# Nanobody mutations against a bacterial PIN domain-containing protein

Target, a PIN domain-containing protein: MALKLLVDTNIIIYHANGDQTLSNYLDKNHIHVSVFSEMELLSYSKITVQEEILLKEYLNAVTIIGFTDQLKNRAIELRRKFNLKLLDAIIAATSLEYGYTFFTADEDFRKIDNFDFVLYKR

Starting nanobody (numbered sequentially, not by an antibody scheme): QVQLQESGGGLVQAGGSLRLSCKASGISLRYYSITWYRQAPGKERELVALIGARGIIYTVDSVKGRFTISRDNVQNTVYLEMNNLKPEDTAVYYCNALNLSDGLSYWGQGTQVTVSS

In silico complex, binder last:
Amino acid sequence: MALKLLVDTNIIIYHANGDQTLSNYLDKNHIHVSVFSEMELLSYSKITVQEEILLKEYLNAVTIIGFTDQLKNRAIELRRKFNLKLLDAIIAATSLEYGYTFFTADEDFRKIDNFDFVLYKR
Amino acid sequence: QVQLQESGGGLVQAGGSLRLSCKASGISLRYYSITWYRQAPGKERELVALIGARGIIYTVDSVKGRFTISRDNVQNTVYLEMNNLKPEDTAVYYCNALNLSDGLSYWGQGTQVTVSS
Repeated sequence: MALKLLVDTNIIIYHANGDQTLSNYLDKNHIHVSVFSEMELLSYSKITVQEEILLKEYLNAVTIIGFTDQLKNRAIELRRKFNLKLLDAIIAATSLEYGYTFFTADEDFRKIDNFDFVLYKR
Repeated sequence: QVQLQESGGGLVQAGGSLRLSCKASGISLRYYSITWYRQAPGKERELVALIGARGIIYTVDSVKGRFTISRDNVQNTVYLEMNNLKPEDTAVYYCNALNLSDGLSYWGQGTQVTVSS
């Protein structure tokens, strides 16, 4: 059975660049991306046409997860309790609310008690 | 030293074909997105076709169906097959290798394609 995965912006970039270790884990599974991660990737002020094409093609193949009051409330709680950046709190809330297996390169998610995620270091 | 070297340009009659090559040294193209650009005299450089590290292909509408981009990671080379060439395809063709992680890219020197009527 395919796993339901949530990936952050750094994982998207590594995967889109052809990282073989990530491809082995990610290519067989359903990939989910928060709409805020999509916004972060595509809103870079110096984004080039070739970068935008590459990122949009990647994002067209994944499921984009929108924002809800339930996610908002969970993210507020996580941010207060663990002193998280806003985006990190939203991502963690998304993983917990939907039961996604979360892949990230960011060690800061270790701050969240009882939060199981996959830490990927290149 | 990172180098990209284009080859395969030349003079061809309208309706003819050419295959351009972009060979890299100093980097492994498997981790790069490769884009072919072209620049005609007095015009801005324009994107023609791109192939991502994971195999995503994009081709602009003006050459769709006529140009095909492909890669051979063993030979560290990307190709642009150009068929049914038209005089308006006349330009210097450049390859560009981009790594999304650091935003650094490398340019080749260009190869001239001239399509006569």

All structures here were predicted, and every change in binding reflects a computer model's scoring of them rather than a measurement.

## The CDR loops around the target's Asn17 and Gln50

The first mutant, Tyr31→Leu + Leu98→Thr, scored far below the starting design, which remained the current lead. In CDR1, Leu31 grazed the target's Asn17 and Gly18 as tyrosine had, and in CDR3, Thr98 still lay against the target's Gln50. Leu100 even gained packing against Asn17, so the contacts did not explain the drop.

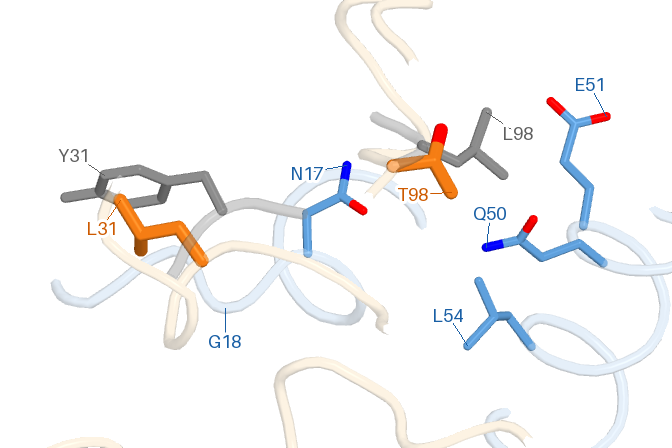
Leu98→Thr and Tyr31→Leu near the target's Asn17, Gly18 and Gln50, with old side chains gray, new ones orange and target residues blue. Each close-up shows one of several predicted models, with close polar atoms joined by dashes; the text counts only contacts that most of the models share.

Asn99→Leu + Leu100→His was also far inferior by the score. In the current lead, the nanobody's Asn99 and the backbone of Leu100 hydrogen-bonded to the target's Asn17, while Leu100 packed against the target's Glu51. The mutant could not be placed with confidence. Leucine's side chain cannot hydrogen-bond and histidine is more polar than leucine, so either change may have unsettled CDR3.

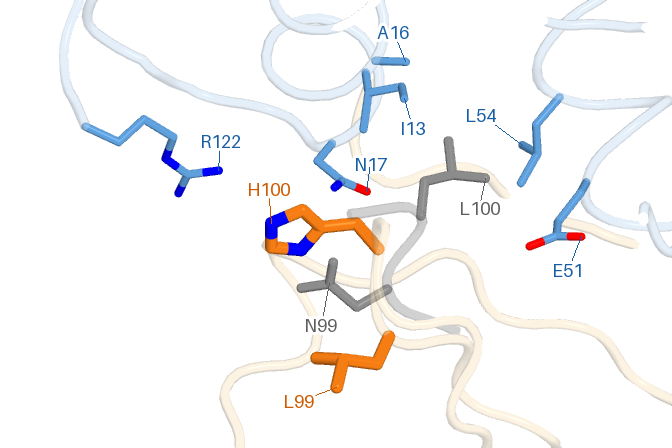
Leu100→His and Asn99→Leu, laid onto the earlier design's pose, near the target's Asn17 and Glu51.

Leu50→Phe + Gly103→Phe scored far below the current lead. Leu50, in CDR2, had rested on the target's Gln50 and Leu54, whereas Gly103, in CDR3, had only brushed its Glu51. No reliable pose emerged with the two rings, possibly because one or both lacked room.

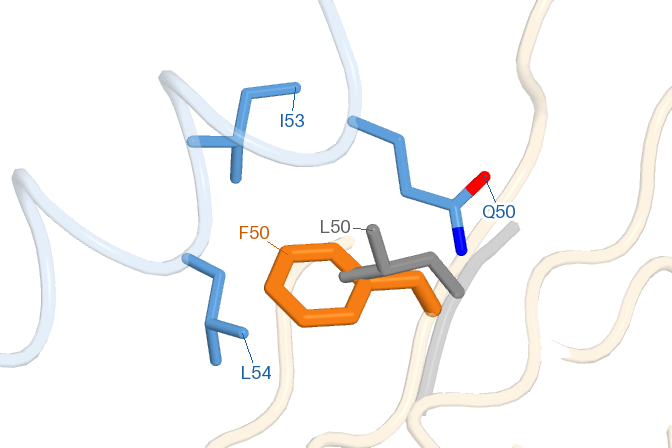
Leu50→Phe beside the target's Gln50, Ile53 and Leu54.

Tyr31→Lys + Ser33→Gly + Asn96→Gly came in below the current lead. Lys31 only skimmed the target's Asn17. The glycines gave up Ser33's packing on the target's Leu54 and Asn96's hydrogen bond to its Gln50. New packing by the nanobody's Leu98 and Leu100 apparently did not compensate.

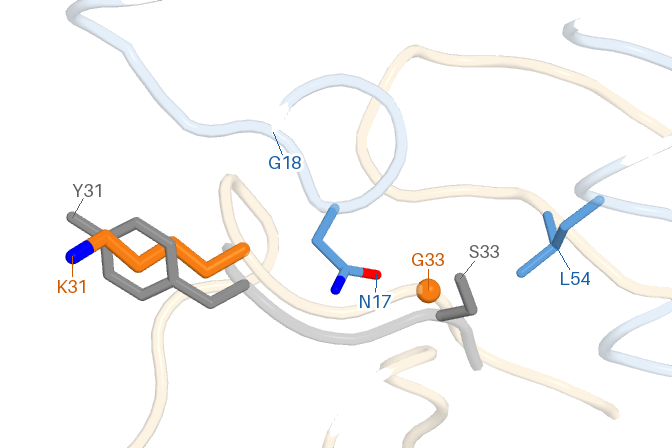
Tyr31→Lys and Ser33→Gly near the target's Asn17, Gly18 and Leu54.

The single mutation Asn99→His was inferior by the score. Histidine kept the hydrogen bond to the target's Asn17 and added packing against it, as did the neighboring Leu100. The contacts gave no reason for the loss, although the ring may have fitted the loop less comfortably than a small amide.

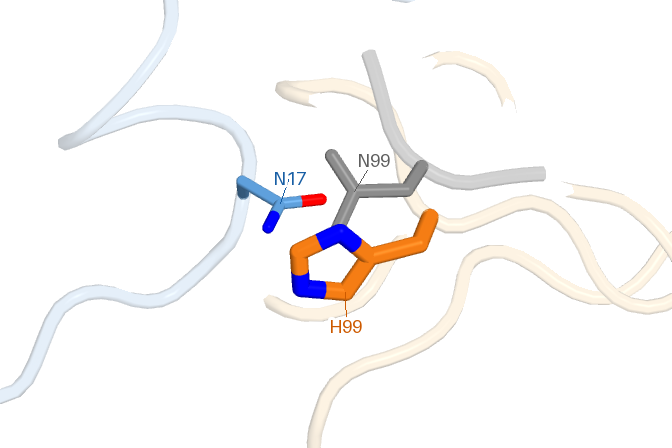
Asn99→His beside the target's Asn17.

Gly103→Arg scored above the starting design and became the current lead. Where glycine had scarcely reached the target's Glu51, arginine formed a salt bridge with it and packed against both Glu51 and the target's Tyr44. The gain belonged to this mutation alone, probably because a long, positively charged side chain could reach an underused carboxylate.

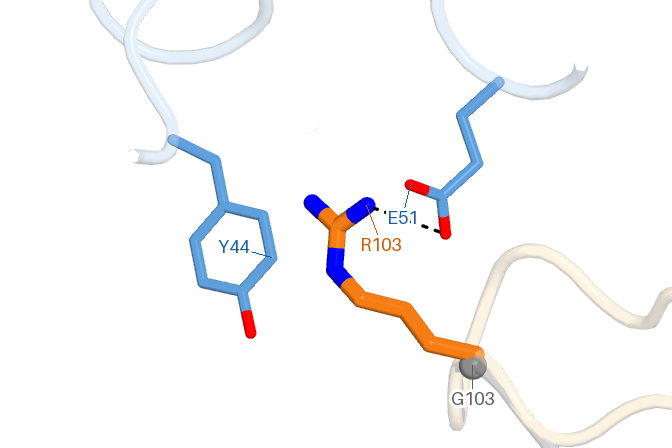
Gly103→Arg with the target's Tyr44 and Glu51.

With Ser33→Arg + Leu98→Met, the score fell far below that of the current lead. Ser33 had packed on the target's Leu54 and Leu98 on its Gln50, but the mutant had no dependable pose. A long, charged arginine may have been hard to accommodate beside Leu54, though methionine could also have contributed.

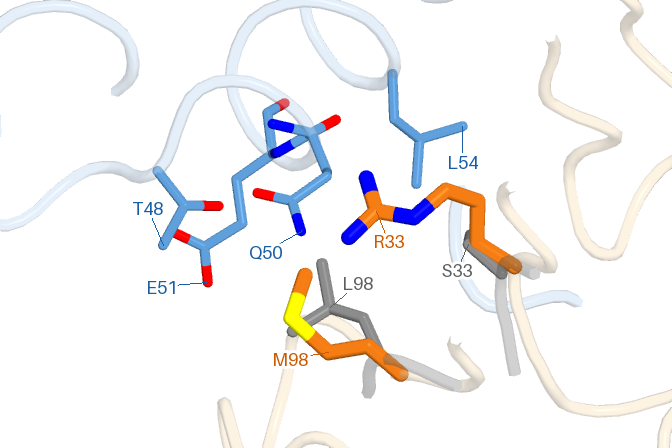
Ser33→Arg and Leu98→Met near the target's Gln50, Glu51 and Leu54.

Tyr31→Leu + Leu100→Ala + Arg103→Leu proved far inferior by the score, and its placement was again uncertain. Tyr31 had made only glancing contact, but Leu100 had packed on the target's Glu51 and Leu54, and Arg103 had paired with Glu51. Shortening one CDR3 side chain while removing the charge from another plausibly left the loop with too little hold.

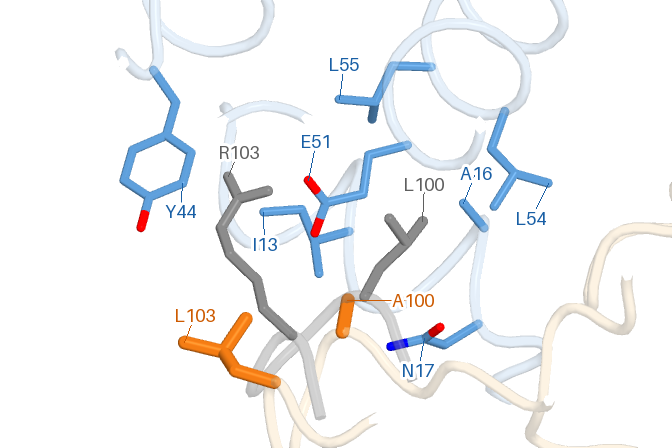
Leu100→Ala and Arg103→Leu, laid onto the earlier design's pose, near the target's Tyr44, Glu51 and Leu54.

## CDR2 and the edges of the interface

Tyr58→Met + Ser101→Lys scored below the current lead. In CDR2, Met58 preserved tyrosine's packing on the target's Ile53. In CDR3, Lys101 traded serine's hydrogen bond to the target's Asn17 for packing on its Tyr14, and brought a positive charge close to its Arg122. Repulsion was a plausible cause, although the lysine was not tested alone.

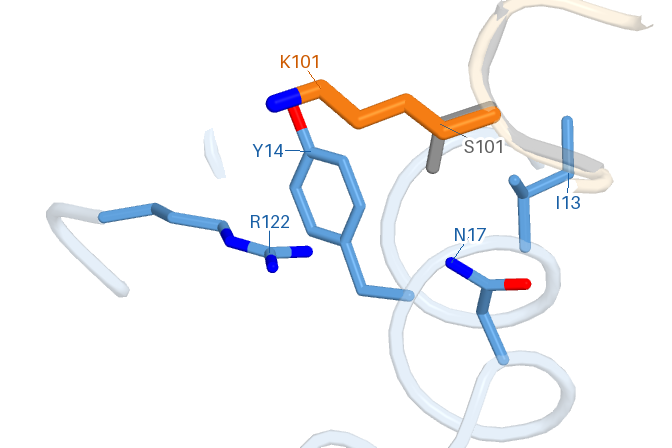
Ser101→Lys among the target's Tyr14, Asn17 and Arg122.

Thr35→Leu + Leu50→Pro landed far below the current lead. Leu35 packed on the target's Gln50, which threonine had only grazed, but Pro50 lost leucine's contacts with the target's Gln50, Ile53 and Leu54. The nanobody's Tyr37 and Asn96 also lost their hydrogen bonds to Gln50. Proline may have distorted the strand, and the added nonpolar contact was probably a poor substitute for polar partners.

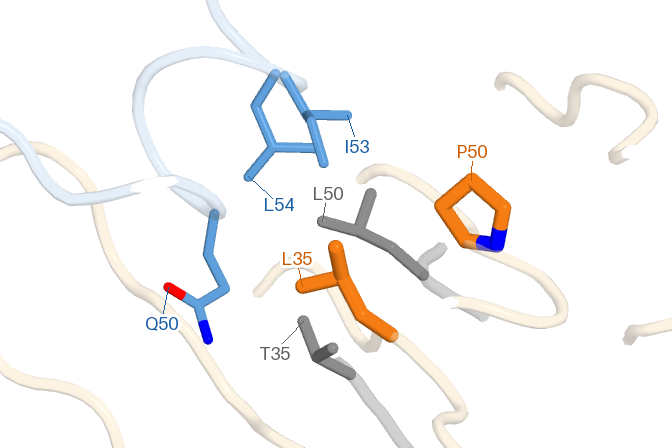
Leu50→Pro and Thr35→Leu near the target's Gln50, Ile53 and Leu54.

Arg54→Glu + Tyr58→Pro was inferior by the score. The nanobody's Arg54 had hydrogen-bonded to the target's His15, packed on His15 and Ala16, and formed a salt bridge with Asp27. Glu54 merely brushed the target's Gly18 and Gln20, as might be expected after reversing a charge that faced an aspartate. Pro58 shifted from the target's Ile53 to its Glu57, and neighboring CDR2 contacts rearranged, so both mutations were suspect.

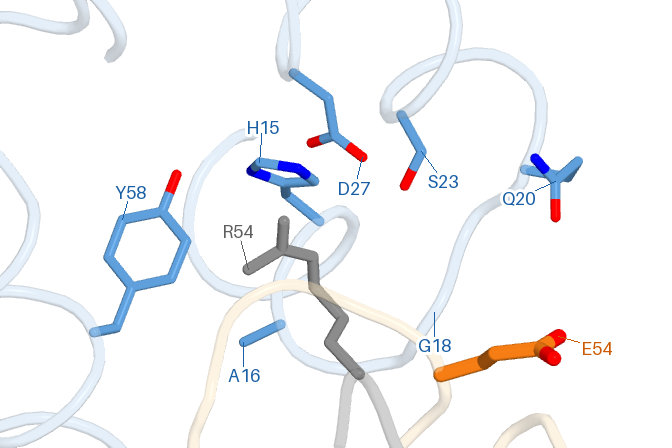
Arg54→Glu near the target's His15, Ala16, Gly18, Gln20 and Asp27.

Ile56→Thr scored about level with the current lead and was not kept. Threonine packed on the target's Glu57 just as isoleucine had, suggesting that this contact did not require a wholly nonpolar side chain.

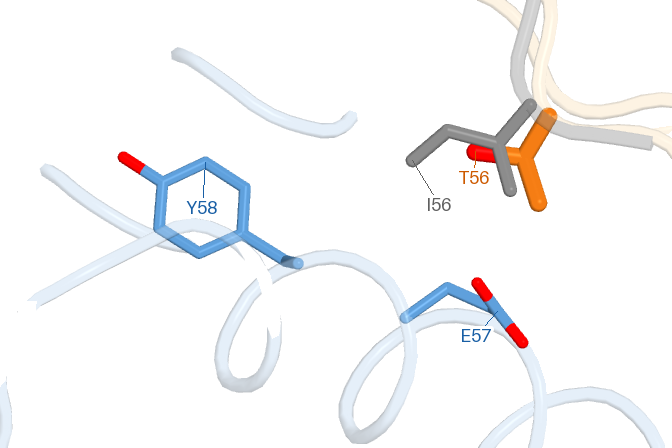
Ile56→Thr beside the target's Glu57 and Tyr58.

Tyr31→Arg + Ala53→Phe also left the score essentially unchanged, and the current lead stood. Arg31 lost tyrosine's faint contact with the target, while Phe53 extended alanine's packing on the target's Asn17 to Gly18. Elsewhere, the nanobody's Leu100 exchanged the target's Leu54 for Asn17, and its Arg54 left the target's Ala16. Gains and losses may have canceled.

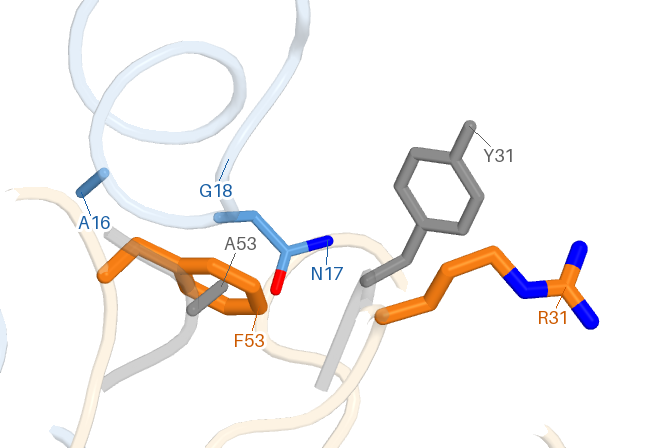
Ala53→Phe and Tyr31→Arg near the target's Ala16, Asn17 and Gly18.

## The target's helices at Asn17 and from Gln50 to Glu57

Ile56→Phe + Leu98→Phe was superior by the score and became the current lead, with Arg103 retained. Phe56 added the target's Ile53 to the existing Glu57 contact, and Phe98 spread from the target's Gln50 onto Glu51 and Leu54. Broader coverage of this helix apparently outweighed the loss of Asn99's hydrogen bond to the target's Asn17 and of Leu54's contacts with the nanobody's Ser33 and Leu50. Neither ring was tested separately.

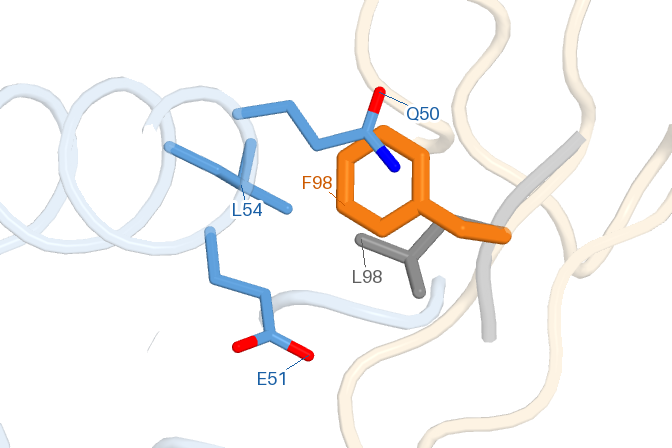
Leu98→Phe against the target's Gln50, Glu51 and Leu54.

Ser33→Asp + Ala53→Val + Ser101→Ala scored above the current lead and replaced it. Asp33 packed on the target's Leu54, which serine by then barely reached. Val53 maintained contact with the target's Asn17, and Ala101 packed there in place of serine's hydrogen bond. Asn99 regained its bond to Asn17 and Arg54 bonded to the target's Ser23, while the nanobody's Arg30 and Tyr37 lost their bonds to the target's Gln20 and Gln50, respectively. The fit may have improved overall, but no single mutation could be credited.

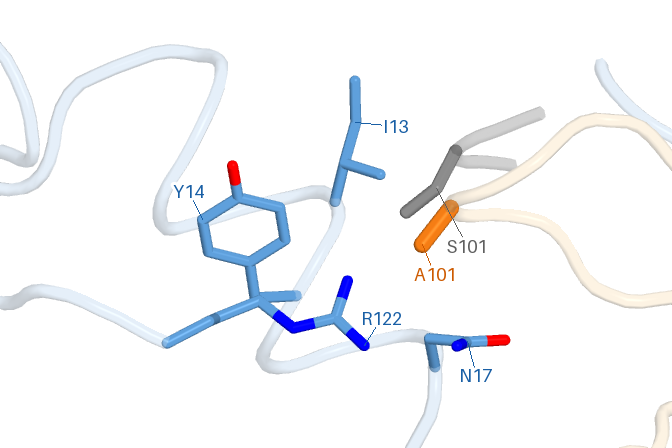
Ser101→Ala near the target's Tyr14, Asn17 and Arg122.

Val53→Ala + Ser105→Arg was far inferior by the score. Ala53 still packed on the target's Asn17, and Arg105, in CDR3, made only marginal contact with the target's Thr48, Gln50 and Glu51, where serine had grazed Gln50. The nanobody's Leu47 lost its packing on Gln50, and Phe98 lost the target's Leu54. Since earlier leads had carried Ala53, the arginine was the likelier culprit, though this remained an inference.

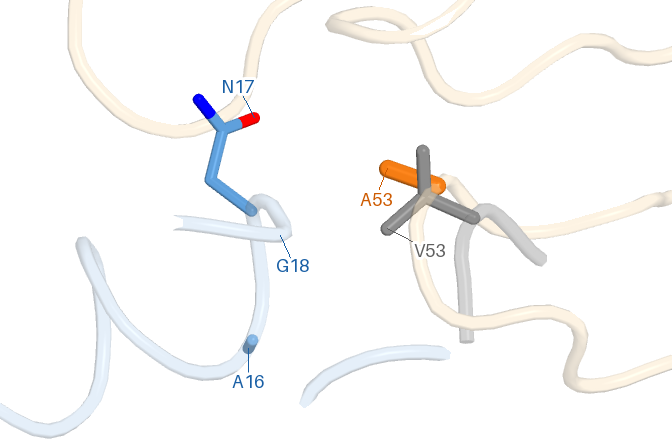
Val53→Ala beside the target's Ala16, Asn17 and Gly18.

Leu50→Arg scored far below the current lead. Leucine had packed on the target's Leu54, whereas the arginine mutant could not be positioned reliably. Together with the phenylalanine and proline mutants, this single mutation suggested that the site needed leucine's size and shape as well as its nonpolar character.

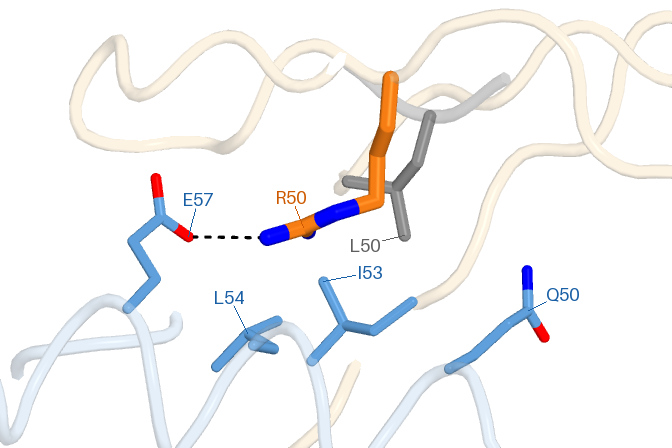
Leu50→Arg near the target's Gln50, Ile53, Leu54 and Glu57.

## The whole interface

The best design carried Ser33→Asp + Ala53→Val + Ile56→Phe + Leu98→Phe + Ser101→Ala + Gly103→Arg. It scored far above the starting nanobody, and its interface was predicted with confidence.

Final nanobody: QVQLQESGGGLVQAGGSLRLSCKASGISLRYYDITWYRQAPGKERELVALIGVRGFIYTVDSVKGRFTISRDNVQNTVYLEMNNLKPEDTAVYYCNAFNLADRLSYWGQGTQVTVSS

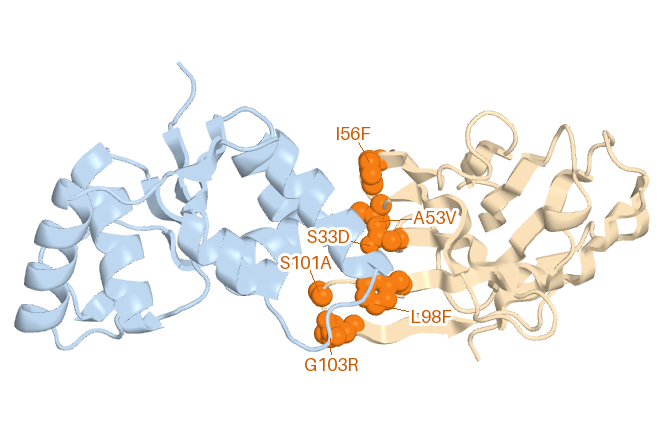
The final complex, with the target pale blue, the nanobody pale orange and side chains that differ from the start shown as orange spheres.

The predictions favored broad packing along the target's helix from Gln50 to Glu57, supplied by the nanobody's Leu47, Leu50, Tyr58 and the jointly introduced Phe56 and Phe98. The target's Gln50 also took hydrogen bonds from Thr35 and Asn96. Its Asn17 was best served by hydrogen bonds from Asn99 and the Leu100 backbone, with packing from Val53, Leu100 and Ala101. Arginines suited nanobody positions 54 and 103, where they reached the target's Asp27 and Glu51.

The clearest changes to avoid, by these predictions, were arginine at nanobody position 50 and histidine at 99. Combined mutants also argued, less firmly, against phenylalanine or proline at 50, arginine at 33 or 105, lysine at 101 near the target's Arg122, and removing the side chains at 96 and 100 or the positive charges at 54 and 103.